Reading a Binding Site: Single and Combined Swaps on a Two-Helix Binder

Start with a cysteine. It sits in a loop of arsenate reductase from Flavobacterium, an enzyme that converts arsenate to arsenite, and the binder has to work right beside it. No binding has been measured here: the structures and every effect described below are computed predictions.

Target, arsenate reductase: MEFLYLSTCSTCKRIMQLLPKHKDLNFRDVKVNPLSLEEVRQLAALSGSFTALINKRSQQFKISGISSKDLTEAQSEQLLVTHYSYLARPILVIDSHIYIGNSSSTVAAMVNKLT
Starting binder: SREFEEKKKRLRRLMAILKILVIIVMILMAIRGANEQLQRILEFLLDKVDDSQDELDDVKEEQERERERERRQ

Backbone model:
Amino acid sequence: MEFLYLSTCSTCKRIMQLLPKHKDLNFRDVKVNPLSLEEVRQLAALSGSFTALINKRSQQFKISGISSKDLTEAQSEQLLVTHYSYLARPILVIDSHIYIGNSSSTVAAMVNKLT
Amino acid sequence: SREFEEKKKRLRRLMAILKILVIIVMILMAIRGANEQLQRILEFLLDKVDDSQDELDDVKEEQERERERERRQ
């Protein structure tokens, strides 16, 4: 089971402190240890789409000039291996379940799953 | 209440400053040519803009939770 985050993300670090301690939970800084294409495809299989993994609020996405309304699955797949900032964060992957983002409902679900 | 608004204001101000610094670095890269040091500074600044946006979202959500607690009283 794995928690994907960025070391530069204060919200990710706050959420990490809220999670129940679990000996099998691995933390991965995706800036330092980026996802491979195969890993991105595995996440998309769990989420149901590549676009669900995109951080549309990132400065990198805004600079890309791609309209969020016109974002295709193929474009999303390509962006996710291009730069770490395109990935929505944090992401918890456990037992074929995936939890994406920092909303309070998502964080509560992460905590419940790890309890 | 006022604490949430002050924090949001400070975060928005920080983001504005960071974005100005991004523009300055981009201008320097155009003048001197892109190099590894300037590219690292640019990446750091863009990461800080994103972090500030995340913190702003967190403050907004905390403010909504406080409003919900007040409605229940």

That cysteine is C9 of the target. Around it lie polar neighbors (T8, S10, T11), a set of positive side chains (R14, K31, R57, R89), and a patch formed by Q59, Q60 and I63. H83 and Y84 lie on one side of the site, N102, S103 and S104 on another. The binder meets this surface mainly with its second helix, which is rich in aspartate and glutamate. Each variant below is built on the running best, which at first is the starting binder. As you read, try to guess each outcome from the names of the swaps.

1. The first variant is D51E, a single swap on the binder's second helix. D51E, when placed in the running best, is predicted to shift binding to the target unfavorably, and by a large margin. D51 hydrogen-bonds to S10 of the target, both to its side chain and to its backbone. With E51 the model no longer places the side chain with confidence. Both residues are acids, so charge is not the difference; the likely problem is size, since glutamate is longer. The starting binder remains the running best.

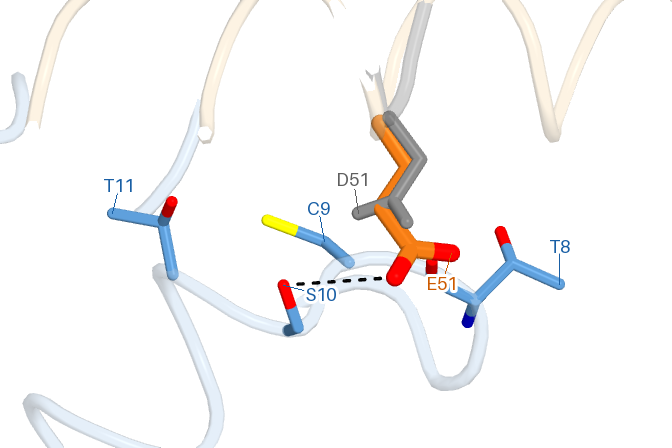
Close-up of D51E, with the old side chain in gray, the new one in orange and target residues T8, C9, S10 and T11 in blue. Here and below, any dashes link polar atoms that lie close in one sampled model; the text goes by what most predictions agree on, which may be fewer bonds.

2. The next variant joins four swaps on the second helix: E43W/D47K/Q53E/D58Y. Binding outlook: likely negative, and strongly so. Before the change, E43 hydrogen-bonds to H83 and Y84 and packs against Y84. D47 forms a salt bridge with K31, hydrogen-bonds to Y84 and lies against T8 and Y84. Q53 packs against R57, and D58 pairs with R14. None of the four replacements gets a reliable placement. D47K probably hurts, because it sets a lysine where an acid faced the target's own lysine, but the four swaps cannot be separated. The running best is unchanged.

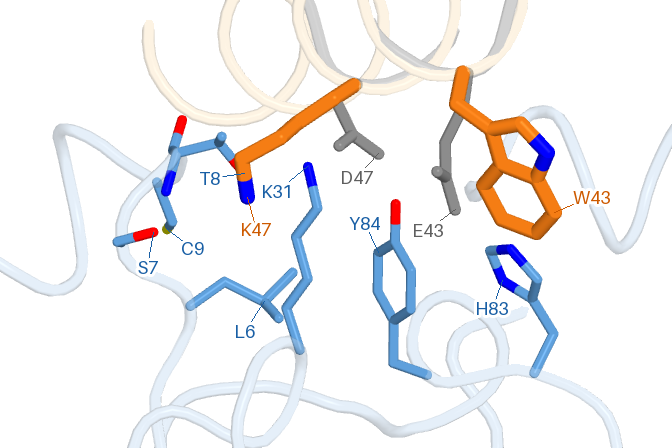
Close-up of E43W and D47K, with the variant laid onto the earlier design's pose and target residues L6, S7, T8, C9, K31, H83 and Y84 drawn.

3. Now a single swap further along the same helix, D58L. The predicted interface of D58L with the target is likely better than that of the running best. This may surprise you, because D58 forms a salt bridge with R14 and L58 only grazes R14 and N102. But the binder's E55 now forms a salt bridge with R14 and a hydrogen bond to T11, and D47 gains a hydrogen bond to T8. L46 gives up its packing on I63. A plausible reading is that R14 still has an acid to pair with, so the charge at 58 can be spared. D58L is carried forward.

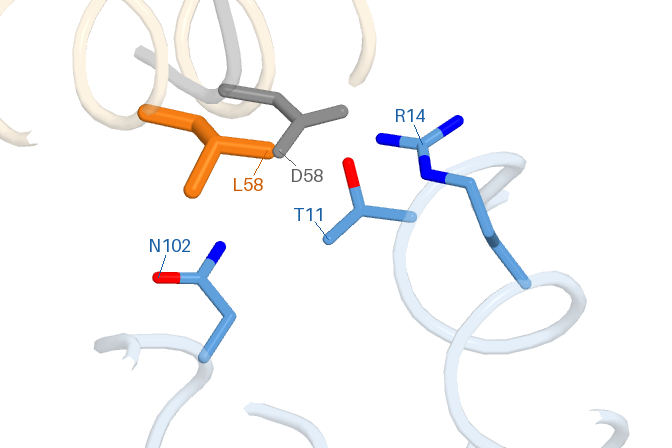
Close-up of D58L, with target residues T11, R14 and N102 drawn.

4. The variant E43D/D47Q/D54G/R65K changes four positions of the second helix. Applied to this binder, it is predicted to be highly detrimental to binding the target. E43 was bonded to and packed on Y84, D47 held K31, T8 and Y84, D54 formed a salt bridge with R89, and R65 hydrogen-bonded to S104. Afterwards none of the new side chains is confidently positioned. Neither glutamine nor glycine carries a charge, so the pairings with K31 and R89 are probably lost, though no single swap can be blamed. The running best stays.

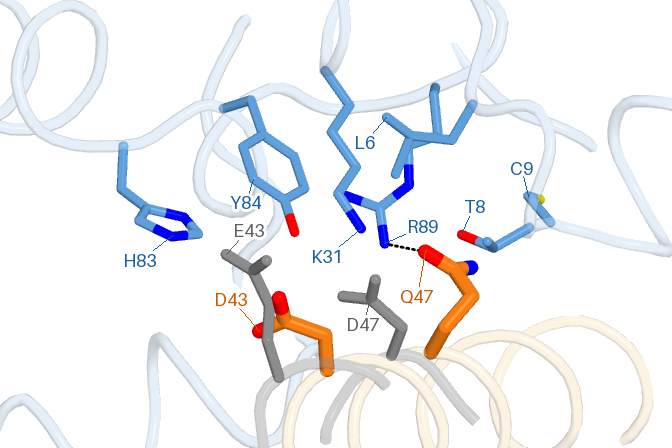
Close-up of D47Q and E43D, with target residues L6, T8, C9, K31, H83, Y84 and R89 drawn.

5. K19Y/D47E/D51W/Q53R reaches into the first helix as well, where K19 lies. This variant, when placed in the running best, is predicted to shift binding strongly in the unfavorable direction. K19 makes only slight contact with Q59, so little is at stake there. D47 and D51 matter more: the first bonds with K31, T8 and Y84, the second bonds to S10 and packs on C9 and S10. Q53 packs on R57. The model settles on no dependable position for any replacement. Tryptophan is far bulkier than aspartate and has no acid group, which likely costs the S10 contacts, but the swaps came together. The running best is kept.

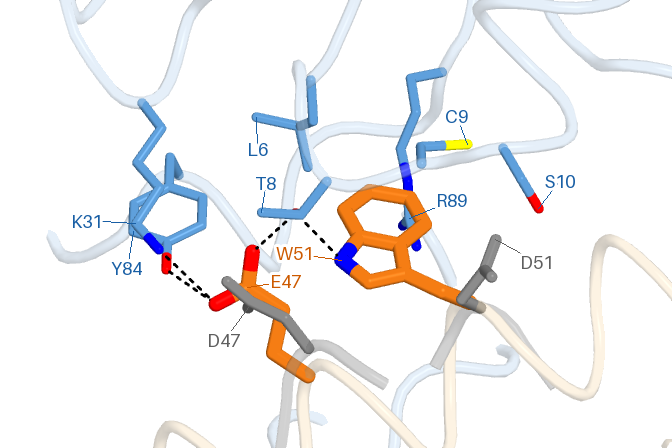
Close-up of D51W and D47E, with target residues L6, T8, C9, S10, K31, Y84 and R89 drawn.

6. L46Q is a single swap at a second-helix position facing the target's Q59. Binding outlook: likely neutral. L46 packs on Q59, while Q46 makes only light contact with Q60. The binder's E43 also loses its packing on Y84. On paper that is a loss, and the contacts do not explain why the prediction barely moves. The swap is not carried forward.

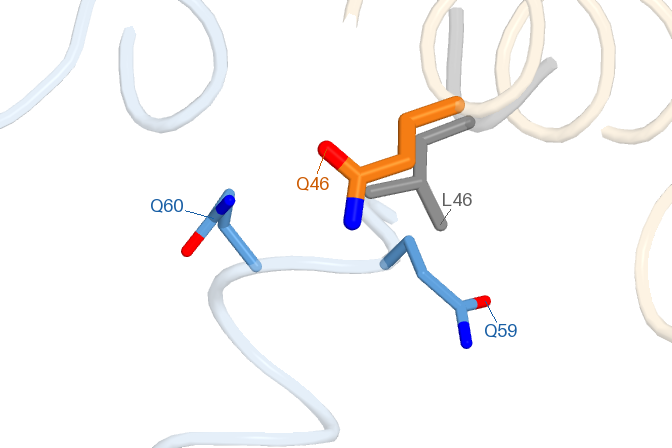
Close-up of L46Q, with target residues Q59 and Q60 drawn.

7. D50R is another single swap, one position before D51. The predicted interface of D50R with the target is likely much worse than that of the running best. D50 packs on S58 and Q59 and hydrogen-bonds to the backbone of Q59. R50 has no trustworthy placement at all. The swap puts a long positive side chain in place of a short negative one, on a site that already holds several arginines, so repulsion and size are both likely culprits. The running best stands.

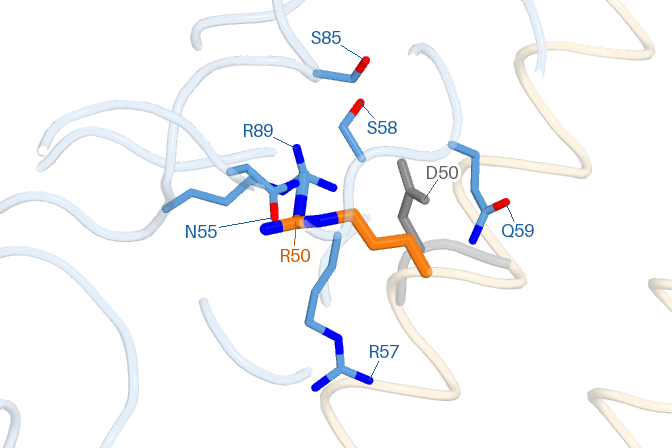
Close-up of D50R, with target residues N55, R57, S58, Q59, S85 and R89 drawn.

8. E61Y sits near the far end of the binder's contact surface. Applied to this binder, the swap is predicted to be strongly detrimental to binding the target. E61 packs on S103 and S104 and hydrogen-bonds to both the side chain and the backbone of S104. Y61 keeps only the packing on S104. Elsewhere, D47 loses its hydrogen bond to T8 and R65 its hydrogen bond to S104. The aromatic ring probably suits this serine pair less well than a small, charged acid group does. The running best is unchanged.

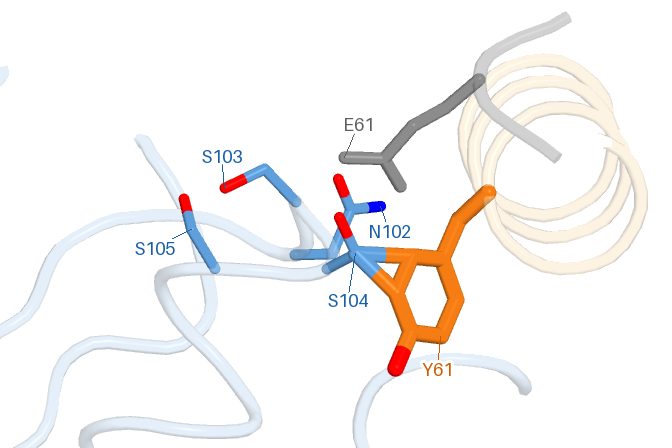
Close-up of E61Y, with target residues N102, S103, S104 and S105 drawn.

9. D47L/D50E/L58H/E61P combines four second-helix swaps. When placed in the running best, it is predicted to shift binding unfavorably, by a large margin. It gives up D47's contacts with K31, T8 and Y84, D50's hold on S58 and Q59, and E61's on S103 and S104; L58 had only touched R14 and N102 lightly. No new side chain is placed with confidence. Leucine cannot pair with K31 as aspartate does, a likely part of the loss, but the shares of the four are unknown. The running best remains.

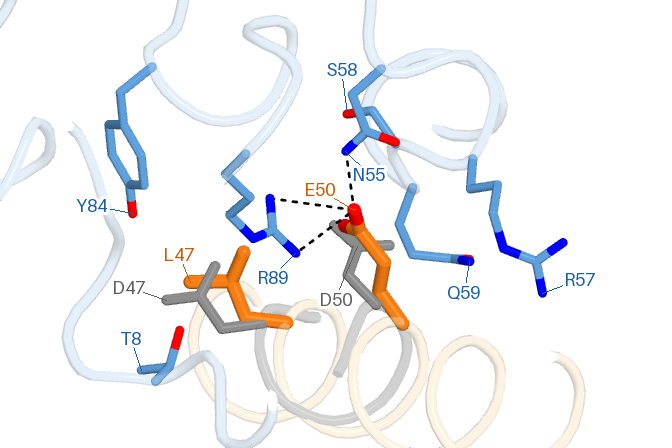
Close-up of D50E and D47L, with target residues T8, N55, R57, S58, Q59, Y84 and R89 drawn.

10. Q53D is a single swap beside the target's R57. Binding outlook: likely negative. Q53 packs on R57; D53 forms a salt bridge with it, and the binder's backbone at 53 adds a hydrogen bond to R57. L46 also regains its packing on I63. Judged by contacts alone, you would expect a gain, so the contacts do not explain the predicted loss. The swap is dropped.

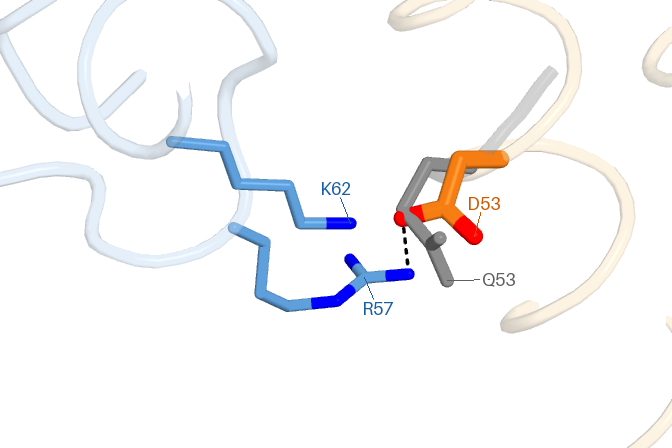
Close-up of Q53D, with target residues R57 and K62 drawn.

11. E43L/D54I/D57P/E61D again changes four acid positions. The predicted interface of this variant is likely far worse than that of the running best. E43 had bonded to and packed on Y84, D54 had paired with R89, D57 with R57, and E61 had gripped S103 and S104. The model gives no firm position for the new side chains. Three of the four replacements are uncharged, so the salt bridges to R89 and R57 are probably gone, though the swaps cannot be judged singly. The running best is kept.

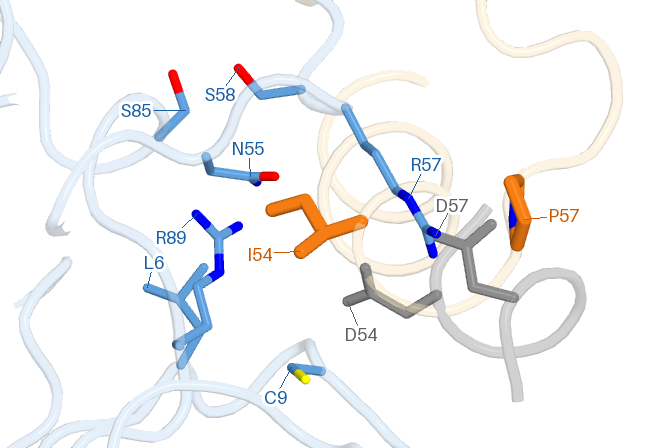
Close-up of D54I and D57P, with target residues L6, C9, N55, R57, S58, S85 and R89 drawn.

12. V22A/E43D/L46F/V49I spans both helices. Applied to this binder, it is predicted to be beneficial for binding the target. Position 22, on the first helix, has no steady target contact before or after. At 43, the bond and packing with Y84 give way to a hydrogen bond with H83. F46 packs on Q59, Q60 and I63, where L46 reached only Q59, and I49 keeps V49's packing on Q59. The larger aromatic side chain at 46 probably covers more of this patch, but nothing isolates its share. All four swaps are carried forward.

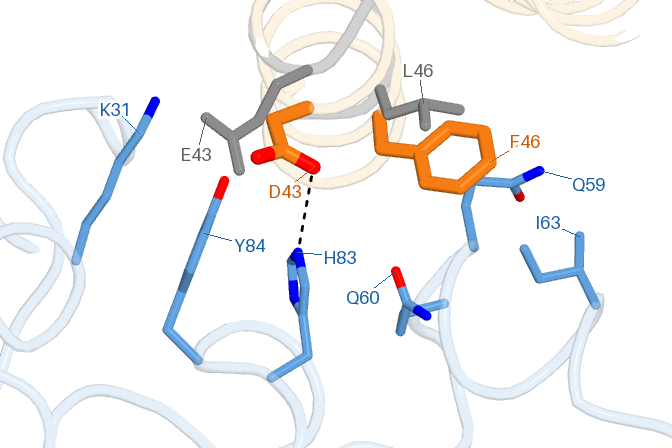
Close-up of E43D and L46F, with target residues K31, Q59, Q60, I63, H83 and Y84 drawn.

13. D50Y/D51H/D57W/E61Q replaces four acids of the second helix. When placed in the running best, it is predicted to shift binding strongly away from the target. D50 had packed on S58 and bonded to the backbone of Q59, D51 had bonded to S10 and packed on C9 and S10, D57 had paired with R57, and E61 had held S103 and S104. None of the replacements is dependably placed. Removing so much negative charge from a site rich in arginine is a likely cause, shared among the four. The running best stays.

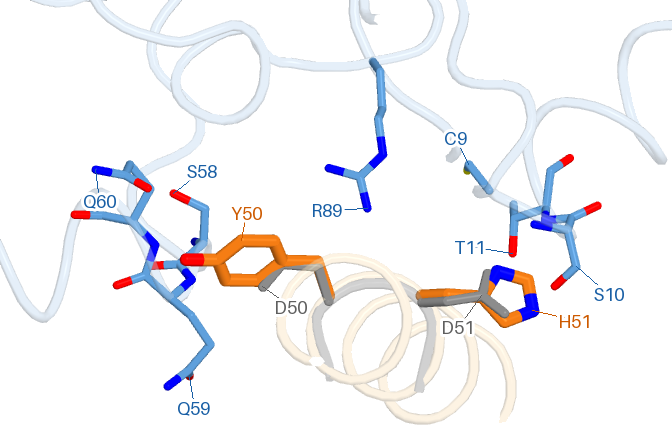
Close-up of D50Y and D51H, with the variant laid onto the earlier design's pose and target residues C9, S10, T11, S58, Q59, Q60 and R89 drawn.

14. M26R/D50E/Q53D/L58F adds a first-helix swap to three on the second. Binding outlook: likely negative. The modelled binder sits differently on the target, so contacts are redistributed. M26 had no steady contact, and R26 now lies close to R14, like charge near like. E50 hydrogen-bonds to N102 instead of holding S58 and Q59. D53 leaves R57 to pack on C9 and S10 and bond to S10 and the backbones of S10 and T11. F58 packs on Q59 and I63, where L58 had packed on T11. The two arginines probably repel, but with the pose changed no swap can be singled out. The running best is unchanged.

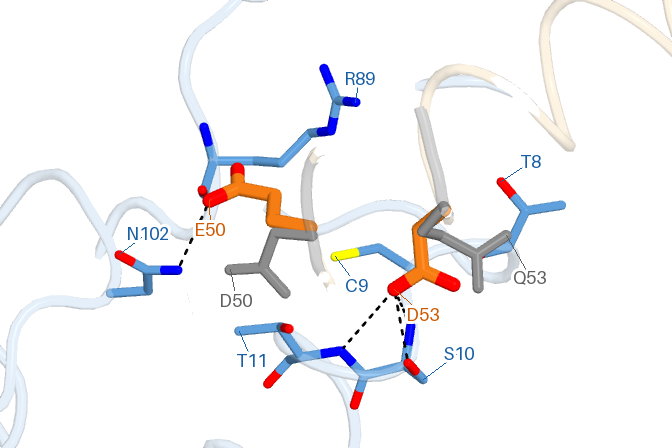
Close-up of Q53D and D50E, with the old binder laid onto the new pose and target residues T8, C9, S10, T11, R89 and N102 drawn.

15. D50G/D51N/E55D/E61R again works along the second helix. The predicted interface of this variant is likely far worse than that of the running best. Lost from confident view are D50's contacts with S58 and Q59, D51's with C9 and S10, E55's salt bridge with R14, and E61's hold on S103 and S104. The new side chains have no settled positions. Glycine offers no side chain to replace D50's hydrogen bond, a likely contributor among several. The running best remains.

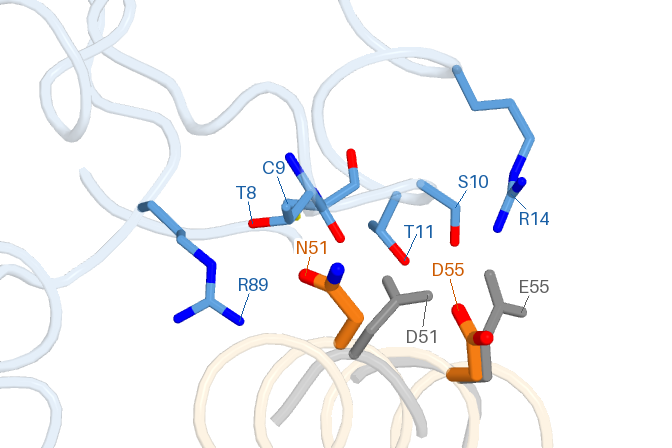
Close-up of D51N and E55D, with the variant laid onto the earlier design's pose and target residues T8, C9, S10, T11, R14 and R89 drawn.

16. Q53L returns to a single swap at the position facing R57. Applied to this binder, it is predicted to be highly detrimental to binding the target. Q53 packs on R57, while L53 has only marginal contact with R57 and Q59. At the same time, E61 loses its packing on S103 and S104 and its side-chain hydrogen bond to S104. Why a swap at 53 should disturb 61 is not clear from the contacts. The running best is kept.

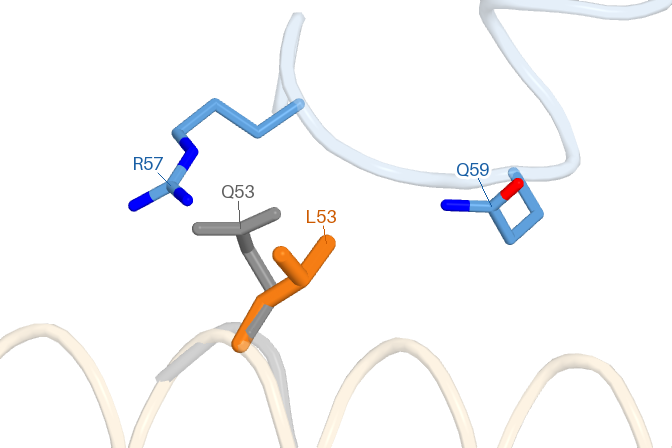
Close-up of Q53L, with target residues R57 and Q59 drawn.

17. D50N/D51A/L58M/R65G is a mixed set on the second helix. When placed in the running best, it is predicted to shift binding unfavorably. N50 keeps D50's contacts with S58 and the backbone of Q59 and adds a hydrogen bond to Q60. M58 packs on T11 as L58 did, and D54 gains packing there. But A51 only brushes T8, C9, S10 and R89, and G65 drops R65's hydrogen bond to S104. Alanine has no polar group to bond with S10, which is probably part of the loss. The running best stands.

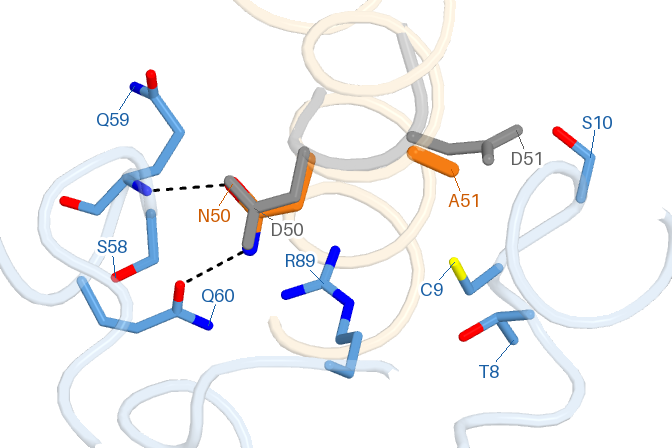
Close-up of D50N and D51A, with target residues T8, C9, S10, S58, Q59, Q60 and R89 drawn.

18. D43P/Q53I/L58Y/R65M puts less polar side chains at three positions and a tyrosine at 58. Binding outlook: likely negative, and strongly so. D43 had hydrogen-bonded to H83, Q53 had packed on R57, L58 on T11, and R65 had bonded to S104. The model commits to no position for the replacements. Proline and methionine cannot supply the side-chain hydrogen bonds that D43 and R65 made, which may account for some of the drop. The running best is unchanged.

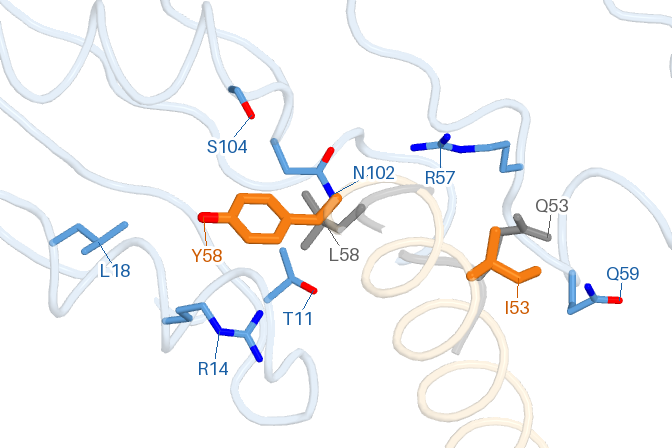
Close-up of L58Y and Q53I, with target residues T11, R14, L18, R57, Q59, N102 and S104 drawn.

19. M26R/Q53L/E55Q/L58E joins one first-helix swap to three on the second. The predicted interface of this variant is likely better than that of the running best. R26 packs on I63, where M26 had no steady contact. L53 packs on R57, as Q53 did. Q55 trades E55's salt bridge with R14 for a hydrogen bond to S10, and E58 packs on R14 and forms a salt bridge with it, in place of L58's packing on T11. E61 loses its packing on S104. The acid that pairs with R14 has probably just moved from 55 to 58, but the gain belongs to the set. All four swaps are carried forward.

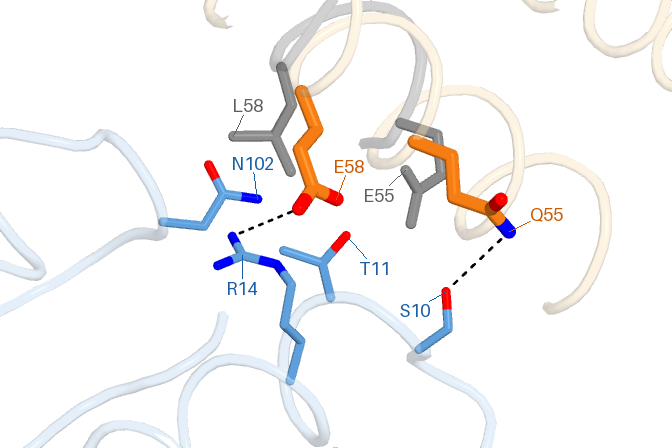
Close-up of L58E and E55Q, with target residues S10, T11, R14 and N102 drawn.

This variant is the overall best, and it is predicted to be far better than the starting binder. It differs from the start by V22A, M26R, E43D, L46F, V49I, Q53L, E55Q and D58E.

Final binder: SREFEEKKKRLRRLMAILKILAIIVRILMAIRGANEQLQRILDFLFDKIDDSLDQLDEVKEEQERERERERRQ

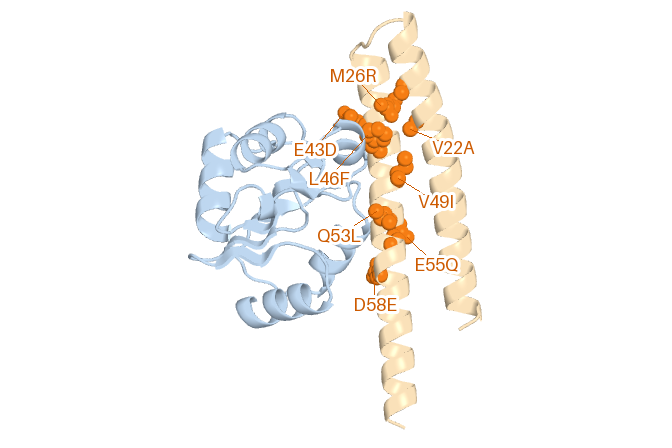
The whole final complex, with the target in pale blue, the binder in pale orange, and the side chains that differ from the start shown as orange spheres.

What does this target want from a binder? Above all, the predictions favor short acids on the helix that faces C9 and its neighbors. D51, bonded to S10, is the clearest case: even glutamate alone is predicted to cost a great deal, and every set that changes D51 does worse. D50, beside S58 and Q59, should not become arginine; its other replacements also fare badly, but only in company. D47 for K31, D54 for R89 and D57 for R57 look worth keeping, on weaker evidence, since they were changed only within sets.

R14 wants an acid partner, which can apparently sit at 55 or 58. The patch of Q59, Q60 and I63 seems to welcome bulk, with phenylalanine at 46 and isoleucine at 49, although glutamine at 46 is predicted to be neutral. At 43, aspartate appears in both a failing set and a favored one, so its own effect is open.

Position 53 depends on its surroundings: leucine alone is predicted to be harmful, yet it belongs to the best set. At 61, tyrosine alone is predicted to be harmful, but glutamate's contacts there are not among the confident ones in the final model. Arginine at 26 likewise appears in one losing set, near R14, and one winning set, on I63. The predictions favor avoiding positive charge near the arginines, keeping the acids that pair with them, and testing swaps at 53 and 26 together with their neighbors.